Student: The target is a rhodanese domain-containing protein from Sphingomonas pokkalii. Its site mixes greasy side chains with exposed backbone and charges of both signs. How can a 66-residue helical minibinder cover the former while satisfying the rest?

The target sequence is: MLTLHNVLRLASEYFRPRARPVEELSIEEARLRLEQQGALVFDCNLAEDYARRHLPGARHVGIDPPSRAQLPADRGAVLIFYCSARFCLSSHMAAREAVRLGYHRVCVMPDGIRSWAAAGFPLWRVEEAETADMAVS

The starting binder is: MRRRYRRIWRIMMKRYHAKAREYNRIMRRKRRGKASDEELERAILLYIIMKIMELVAYRFWDKAKQ

The predicted pose of the binder on its target:
């Protein structure tokens, strides 16, 4: 019997573009690659969101897929793209472009910065400096 | 070509992300057992719309790069 869930799954598969999949990492897998493999992390959120907080050391790509100049010279570098939360198209578009540009070890972190923050992993945040200033005055 | 295509692209992506935020909010409520039937119906619609927008975005980007 076809359920609504099954219909949606079938429609998704039928209408999905035939893009080659990139490796999807949990936030724990992404953390290990950052800490142990020298992975580079790229924030695909809007510039204002990136300016407020991002993963430590993240380079800003934004919602436009990256140019070659925004990526490392070494095409063997491990690249991790993320944005806000599940169903983030920007990171998938960025990863797809990186593969097109010849990068071999391209990943996405689909659960995004929301899940990273919820797990209590380190974040760069602008408001810490602002909060400290307000507390003194 | 560049400025017009980039503006259209950014509008599309911002609209997609707004729908994704609403979808994810409903799904968090569903996991807590708090989503109404109306919210769940809305989530199904959002999912379908987002999948269509993904197809359009992939094609649009490929065209803009040419």
């Amino acid at each position: 019997m076809l359920t609504l869930h099954n219909v949606l799954r079938l429609a998704s598969e039928y209408f999905r573009p035939r893009a080659r999949p990139v490796e999807e990492l949990s936030i724990e897998e992404a953390r290990l690659r950052l800490e142990q493999q020298g992975a580079l992390v790229f924030d695909c959120n809007l510039a204002e969101d990136y300016a407020r907080r991002h993963l430590p050391g993240a380079r800003h790509v934004g919602i436009d897929p990256p140019s070659r100049a925004q990526l490392p010279a070494d095409r063997g570098a491990v690249l991790i793209f993320y944005c806000s939360a599940r169903f983030c198209l920007s990171s998938h578009m960025a990863a797809r472009e990186a593969v097109r540009l010849g990068y071999h070890r391209v990943c996405v972190m689909p659960d995004g910065i929301r899940s990273w923050a919820a797990a209590g992993f380190p974040l760069w945040r602008v408001e810490e400096a602002e909060t400290a200033d307000m507390a003194v005055s | 070509m560049r400025r017009r295509y980039r503006r259209i692209w950014r509008i599309m992506m911002k609209r997609y992300h707004a729908k994704a935020r609403e979808y994810n909010r409903i799904m968090r409520r569903k996991r807590r057992g708090k989503a109404s039937d109306e919210e769940l119906e809305r989530a199904i619609l959002l999912y379908i719309i987002m999948k269509i927008m993904e197809l359009v975005a992939y094609r649009f980007w490929d065209k803009a790069k040419q």

Tutor: We can compare each variant with the parent sequence, the best design so far. All structures and outcomes here are computed, so any verdict on binding is a prediction, not a measurement.

Student: What happens with Y16K, Y23F and L55Q in the binder?

Tutor: The calculation strongly disfavors this variant. The original residues rest against target L89, F87 and F15, respectively. Putting lysine and glutamine beside hydrophobic groups may be costly, but the variant has no reliable modelled placement, so its contacts cannot tell us.

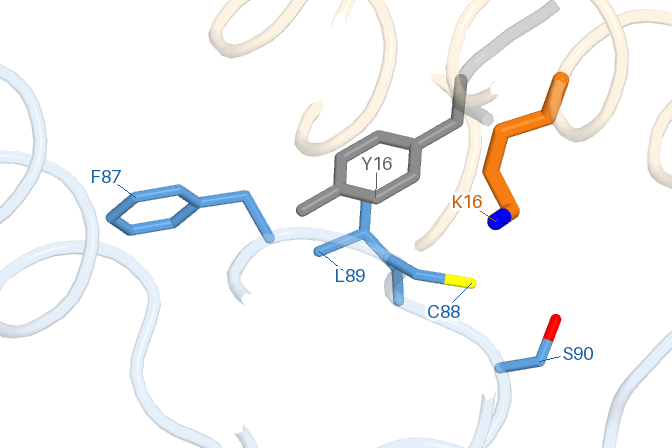
Y16K is shown near target F87, C88, L89 and S90, with the old side chain gray, the new one orange and target residues blue. Each close-up shows one of several predicted models, with close polar atoms joined by dashes; the description keeps to bonds found in a majority of the models.

Student: And W9I, K51Q and E54D?

Tutor: These are also strongly disfavored. In the parent sequence, W9 hydrogen-bonds to the target's I63 backbone and covers D64, P65 and M93. Binder E54 touches target L89, and K51 sits near the positive target R16. Shrinking residues 9 and 54 may outweigh any relief of repulsion, though the new arrangement is too uncertain to read.

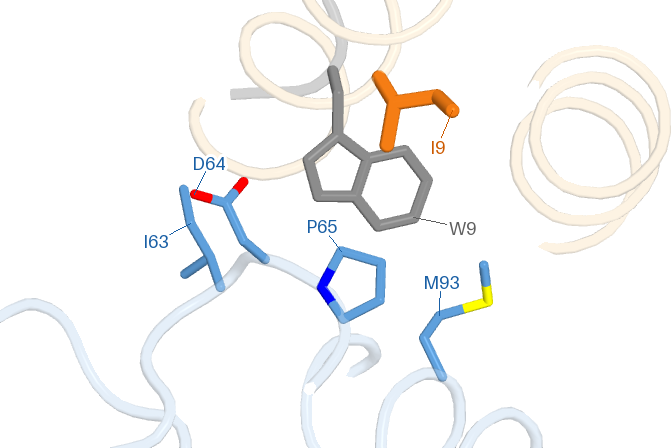
W9I is shown with target I63, D64, P65 and M93.

Student: What about I44V alone, in the second helix?

Tutor: The calculation is indifferent. The smaller side chain trades contact with target L4 for H5, apparently an even exchange, and I44 stays.

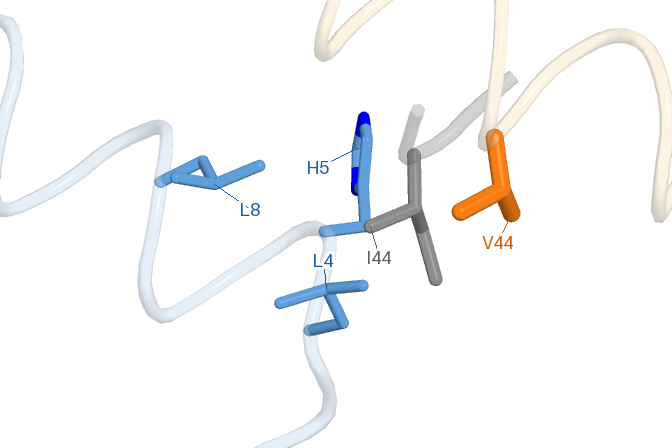
I44V is shown beside target L4, H5 and L8.

Student: How does K65I fare, near that helix's end?

Tutor: It is favored, and joins the parent sequence. Lysine forms a salt bridge with target E97 but also approaches target R100, another positive charge. Isoleucine gives up the bridge and lies against R100. Removing repulsion while adding packing seems worth more than that ion pair.

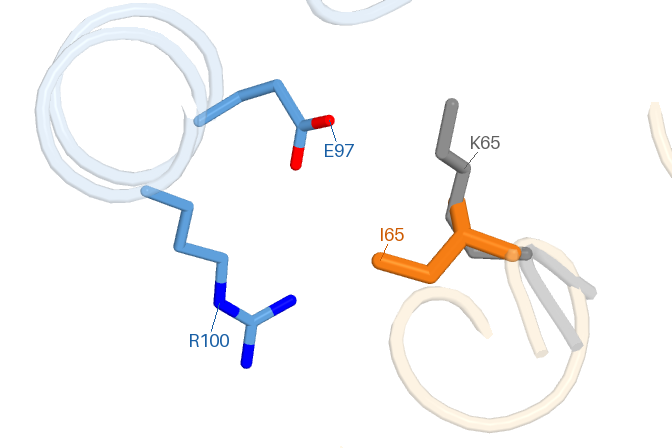
K65I is shown with target E97 and R100.

Student: What do N24Y, R28D and D62E do?

Tutor: Together they are disfavored, and are dropped. Y24 keeps a hydrogen bond to the target's R86 backbone and adds contacts with A85, F87 and R114, while D28 turns repulsion from target R114 into a salt bridge. However, E62 loses the bridge to target R96, and binder W9 slips off target D64 and P65. Those losses may outweigh the gains.

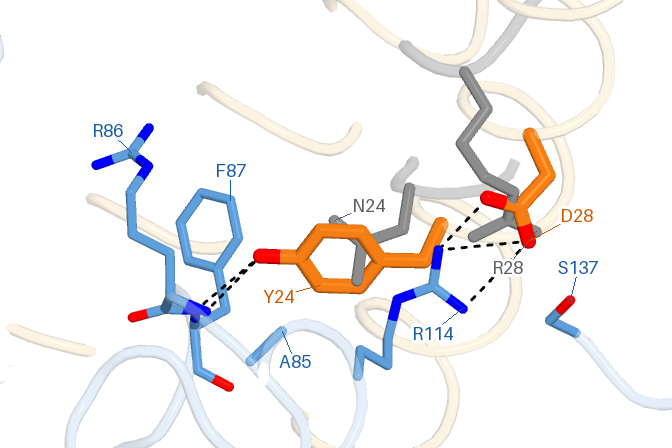
N24Y and R28D are shown near target A85, R86, F87 and R114.

Student: Suppose R28D comes with A20H and Y47L?

Tutor: The calculation favors that set, and all three carry forward. Where alanine only grazes target F87, H20 fits against A85, F87 and C88 and hydrogen-bonds to the backbone of R86 and C88. D28 again pairs with target R114. L47 keeps tyrosine's contact with target F87 and adds A11, S12 and F15. Each looks helpful, but the binder also shifts position, and no single change can claim the gain.

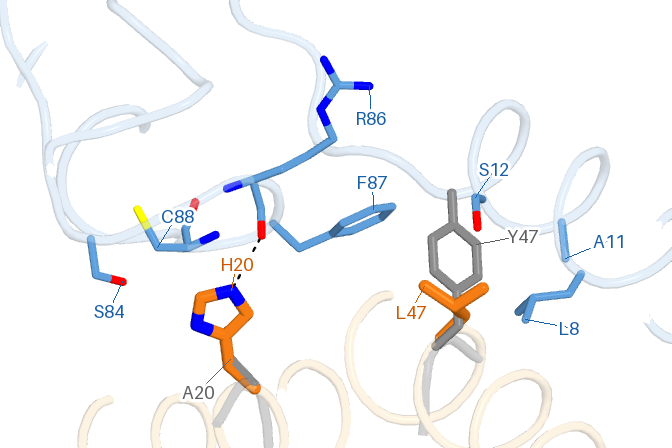
Y47L and A20H are shown near target A11, S12, R86, F87 and C88, with the old binder laid onto the new pose.

Student: How about R6K, W9Y and E54M?

Tutor: The result is about level, so the parent sequence stands. K6 loses arginine's contact with target D64. Y9 preserves the hydrogen bond to the target's I63 backbone and the packing on P65 and M93, and M54 touches target P17 and L89 as glutamate does. Position 54 may therefore depend more on shape than on negative charge.

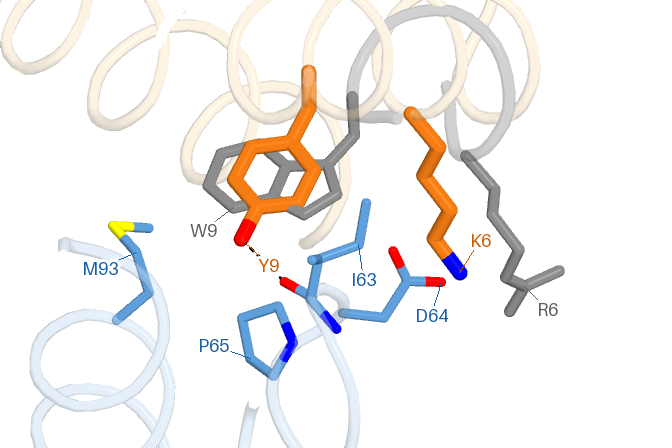
W9Y and R6K are shown with target I63, D64, P65 and M93.

Student: And A43T, L47N and E54K?

Tutor: They are strongly disfavored. T43 loses alanine's contact with target L8, and N47 merely brushes target F87, abandoning A11, S12 and F15. K54 retains target L89 but not P17, and the binder moves. A polar amide is plausibly a poor substitute for leucine on this largely nonpolar patch.

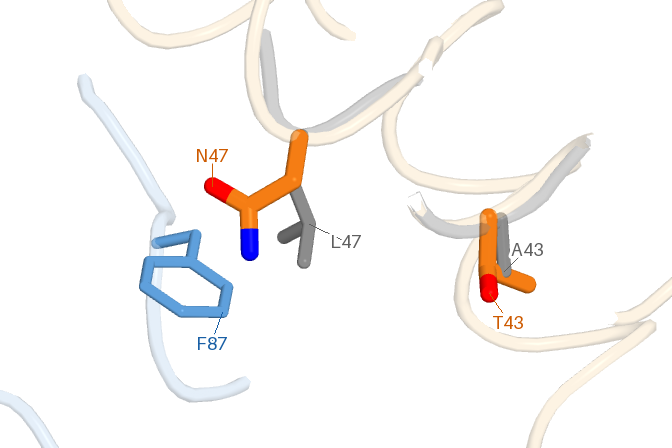
L47N and A43T are shown with target F87, with the old binder superimposed on the new pose.

Student: What comes of R6Y, L23 in place of Y23, and K30Y, all on the first helix?

Tutor: R6Y, Y23L and K30Y are favored, and enter the parent sequence. Y6 keeps contact with target D64 and adds a hydrogen bond. Y30 likewise keeps target H5 and L8 while hydrogen-bonding to H5. L23 still meets target F87, without tyrosine's bond to target S12. The new tyrosines, offering both a ring and a hydroxyl, may repay that loss and the loss of binder W9's backbone bond to target I63.

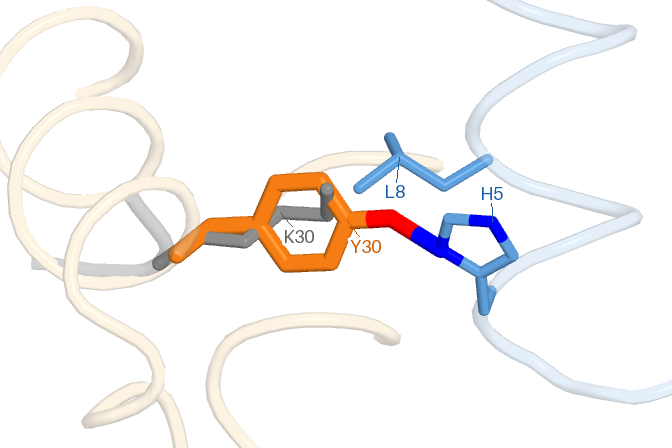
K30Y is shown beside target H5 and L8.

Student: What about D37L, L47W and K51Y?

Tutor: This variant is disfavored. L37 lets go of target L4. W47 gains target L8 and a hydrogen bond to S12 but leaves F15. Y51 bonds to the target's F15 backbone, whereas lysine bonds to both F15 and R16. Binder M27 and Y30 also lose target L8, so the added bulk may disturb nearby packing.

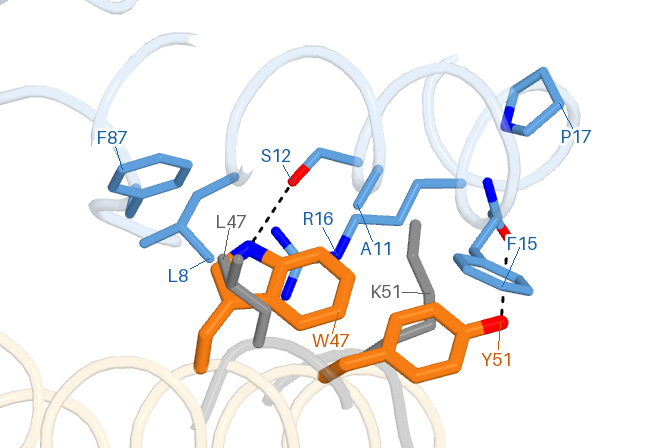
L47W and K51Y are shown near target L8, S12, F15, R16 and F87.

Student: And restoring the starting residues with D28R, Y30K and L47Y?

Tutor: The calculation strongly disfavors it. R28 faces target R114 with a like charge in place of a salt bridge, K30 loses target H5 and L8, and Y47 keeps target S12 and F87 but not A11 or F15. Charge and fit probably both contribute.

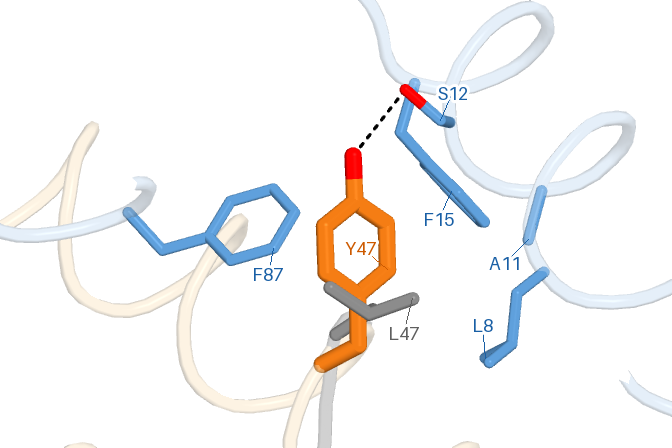
L47Y is shown with target L8, A11, S12, F15 and F87.

Student: How do K14L, L23F and L55F compare?

Tutor: They are neither favored nor disfavored, and are not kept. Position 14 goes from no lasting contact to skimming target I63, position 55 stays off the target, and either residue at 23 meets target F87. Extra hydrophobicity seems to offer little without new surface to cover.

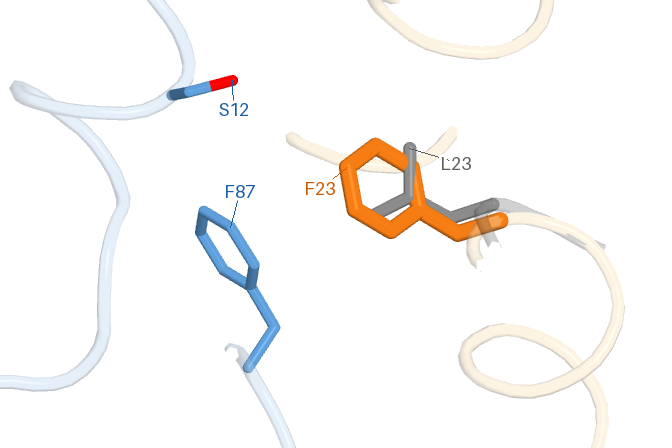
L23F is shown near target S12 and F87.

Student: What happens with W9F, A43V and W61L?

Tutor: The combination is disfavored. F9 holds target P65 and M93 but loses I63 and D64. L61 retains only target P65, giving up M93 and the hydrogen bond to E97. V43 sits more firmly against target L8, apparently too little to make up for two broad indole rings.

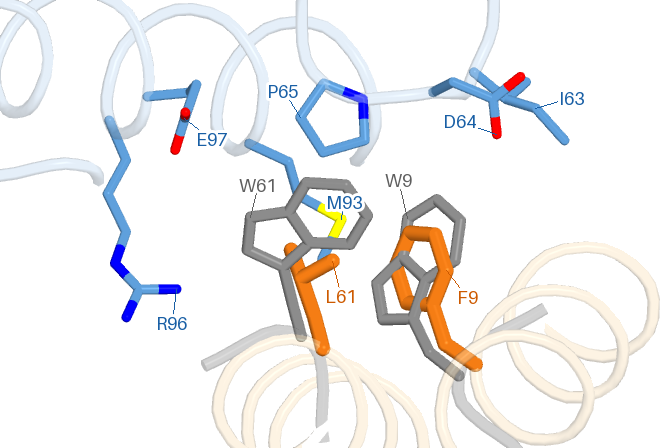
W9F and W61L are shown with target I63, D64, P65, M93 and E97.

Student: And L23F by itself?

Tutor: It comes out about even, so leucine remains. Both side chains lie against target F87, suggesting that this contact does not need an aromatic partner.

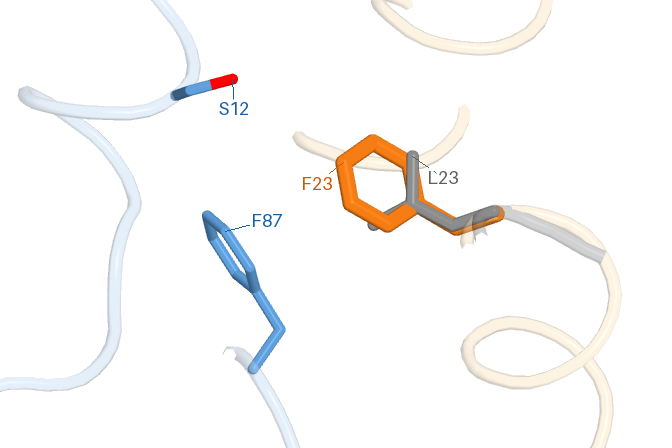
L23F is shown beside target S12 and F87.

Student: What if L23F comes with K51F and E54F?

Tutor: That variant is strongly disfavored. F23 still meets target F87, but F51 loses lysine's bonds to the target's F15 and R16 backbone. F54 keeps target L89 and trades P17 for F15 and M93 as the binder shifts. Since L23F alone is neutral, the cost probably lies at 51, 54 or both.

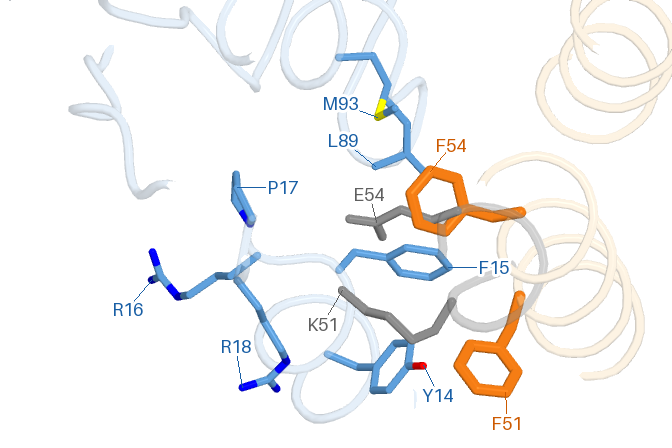
E54F and K51F are shown near target F15, R16, P17, L89 and M93.

Student: How about Y16L, L23R and L47M?

Tutor: The calculation strongly disfavors them. L16 loses tyrosine's hydrogen bond to the target's F87 backbone and scarcely reaches L89. R23 still touches target F87 but brings a charge to it, and M47 exchanges target F15 for L8. Binder H20 also loses its bond to the target's R86 backbone, so a looser hold on that loop may contribute.

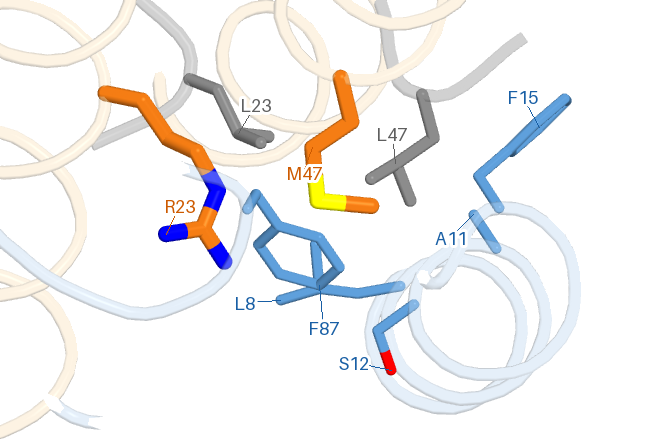
L47M and L23R are shown with target L8, A11, S12, F15 and F87.

Student: Which design is best overall?

Tutor: The one carrying R6Y, A20H, Y23L, R28D, K30Y, Y47L and K65I. It is strongly favored over the start, and its interface is predicted with confidence.

Its sequence is: MRRRYYRIWRIMMKRYHAKHRELNRIMDRYRRGKASDEELERAILLLIIMKIMELVAYRFWDKAIQ

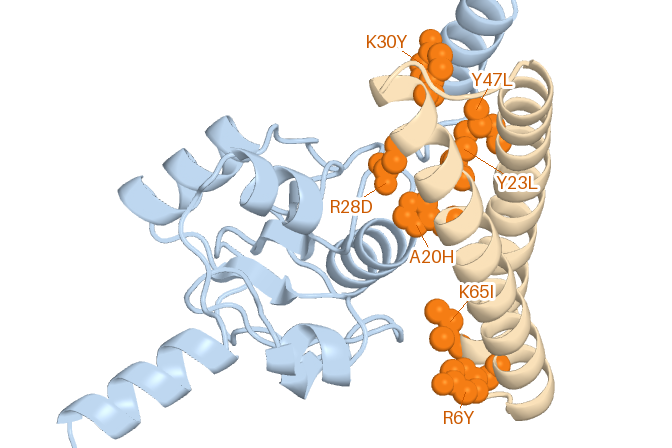
The whole final complex is shown with the target pale blue, the binder pale orange and side chains that differ from the start as orange spheres.

Student: So what does this target want from a binder?

Tutor: The predictions favor fitted hydrophobic contacts supported by hydrogen bonds, though most evidence comes from grouped changes. Binder W9 and W61 cover target P65 and M93, with tyrosine apparently tolerated at 9. Leucine at 47 spans target A11, S12, F15 and F87, and leucine or phenylalanine serves at 23. Binder Y16, H20 and K51 bond to exposed target backbone, while Y6 and Y30 bond to target D64 and H5. Near the target's arginines, the favored design has aspartate at 28 for R114, aspartate at 62 for R96, and uncharged isoleucine at 65 beside R100.

The predictions argue against positive charges at 28 and 65, a polar amide or bulky ring at 47, shrinking both tryptophans together, and replacements at 16 or 51 that sacrifice backbone hydrogen bonds.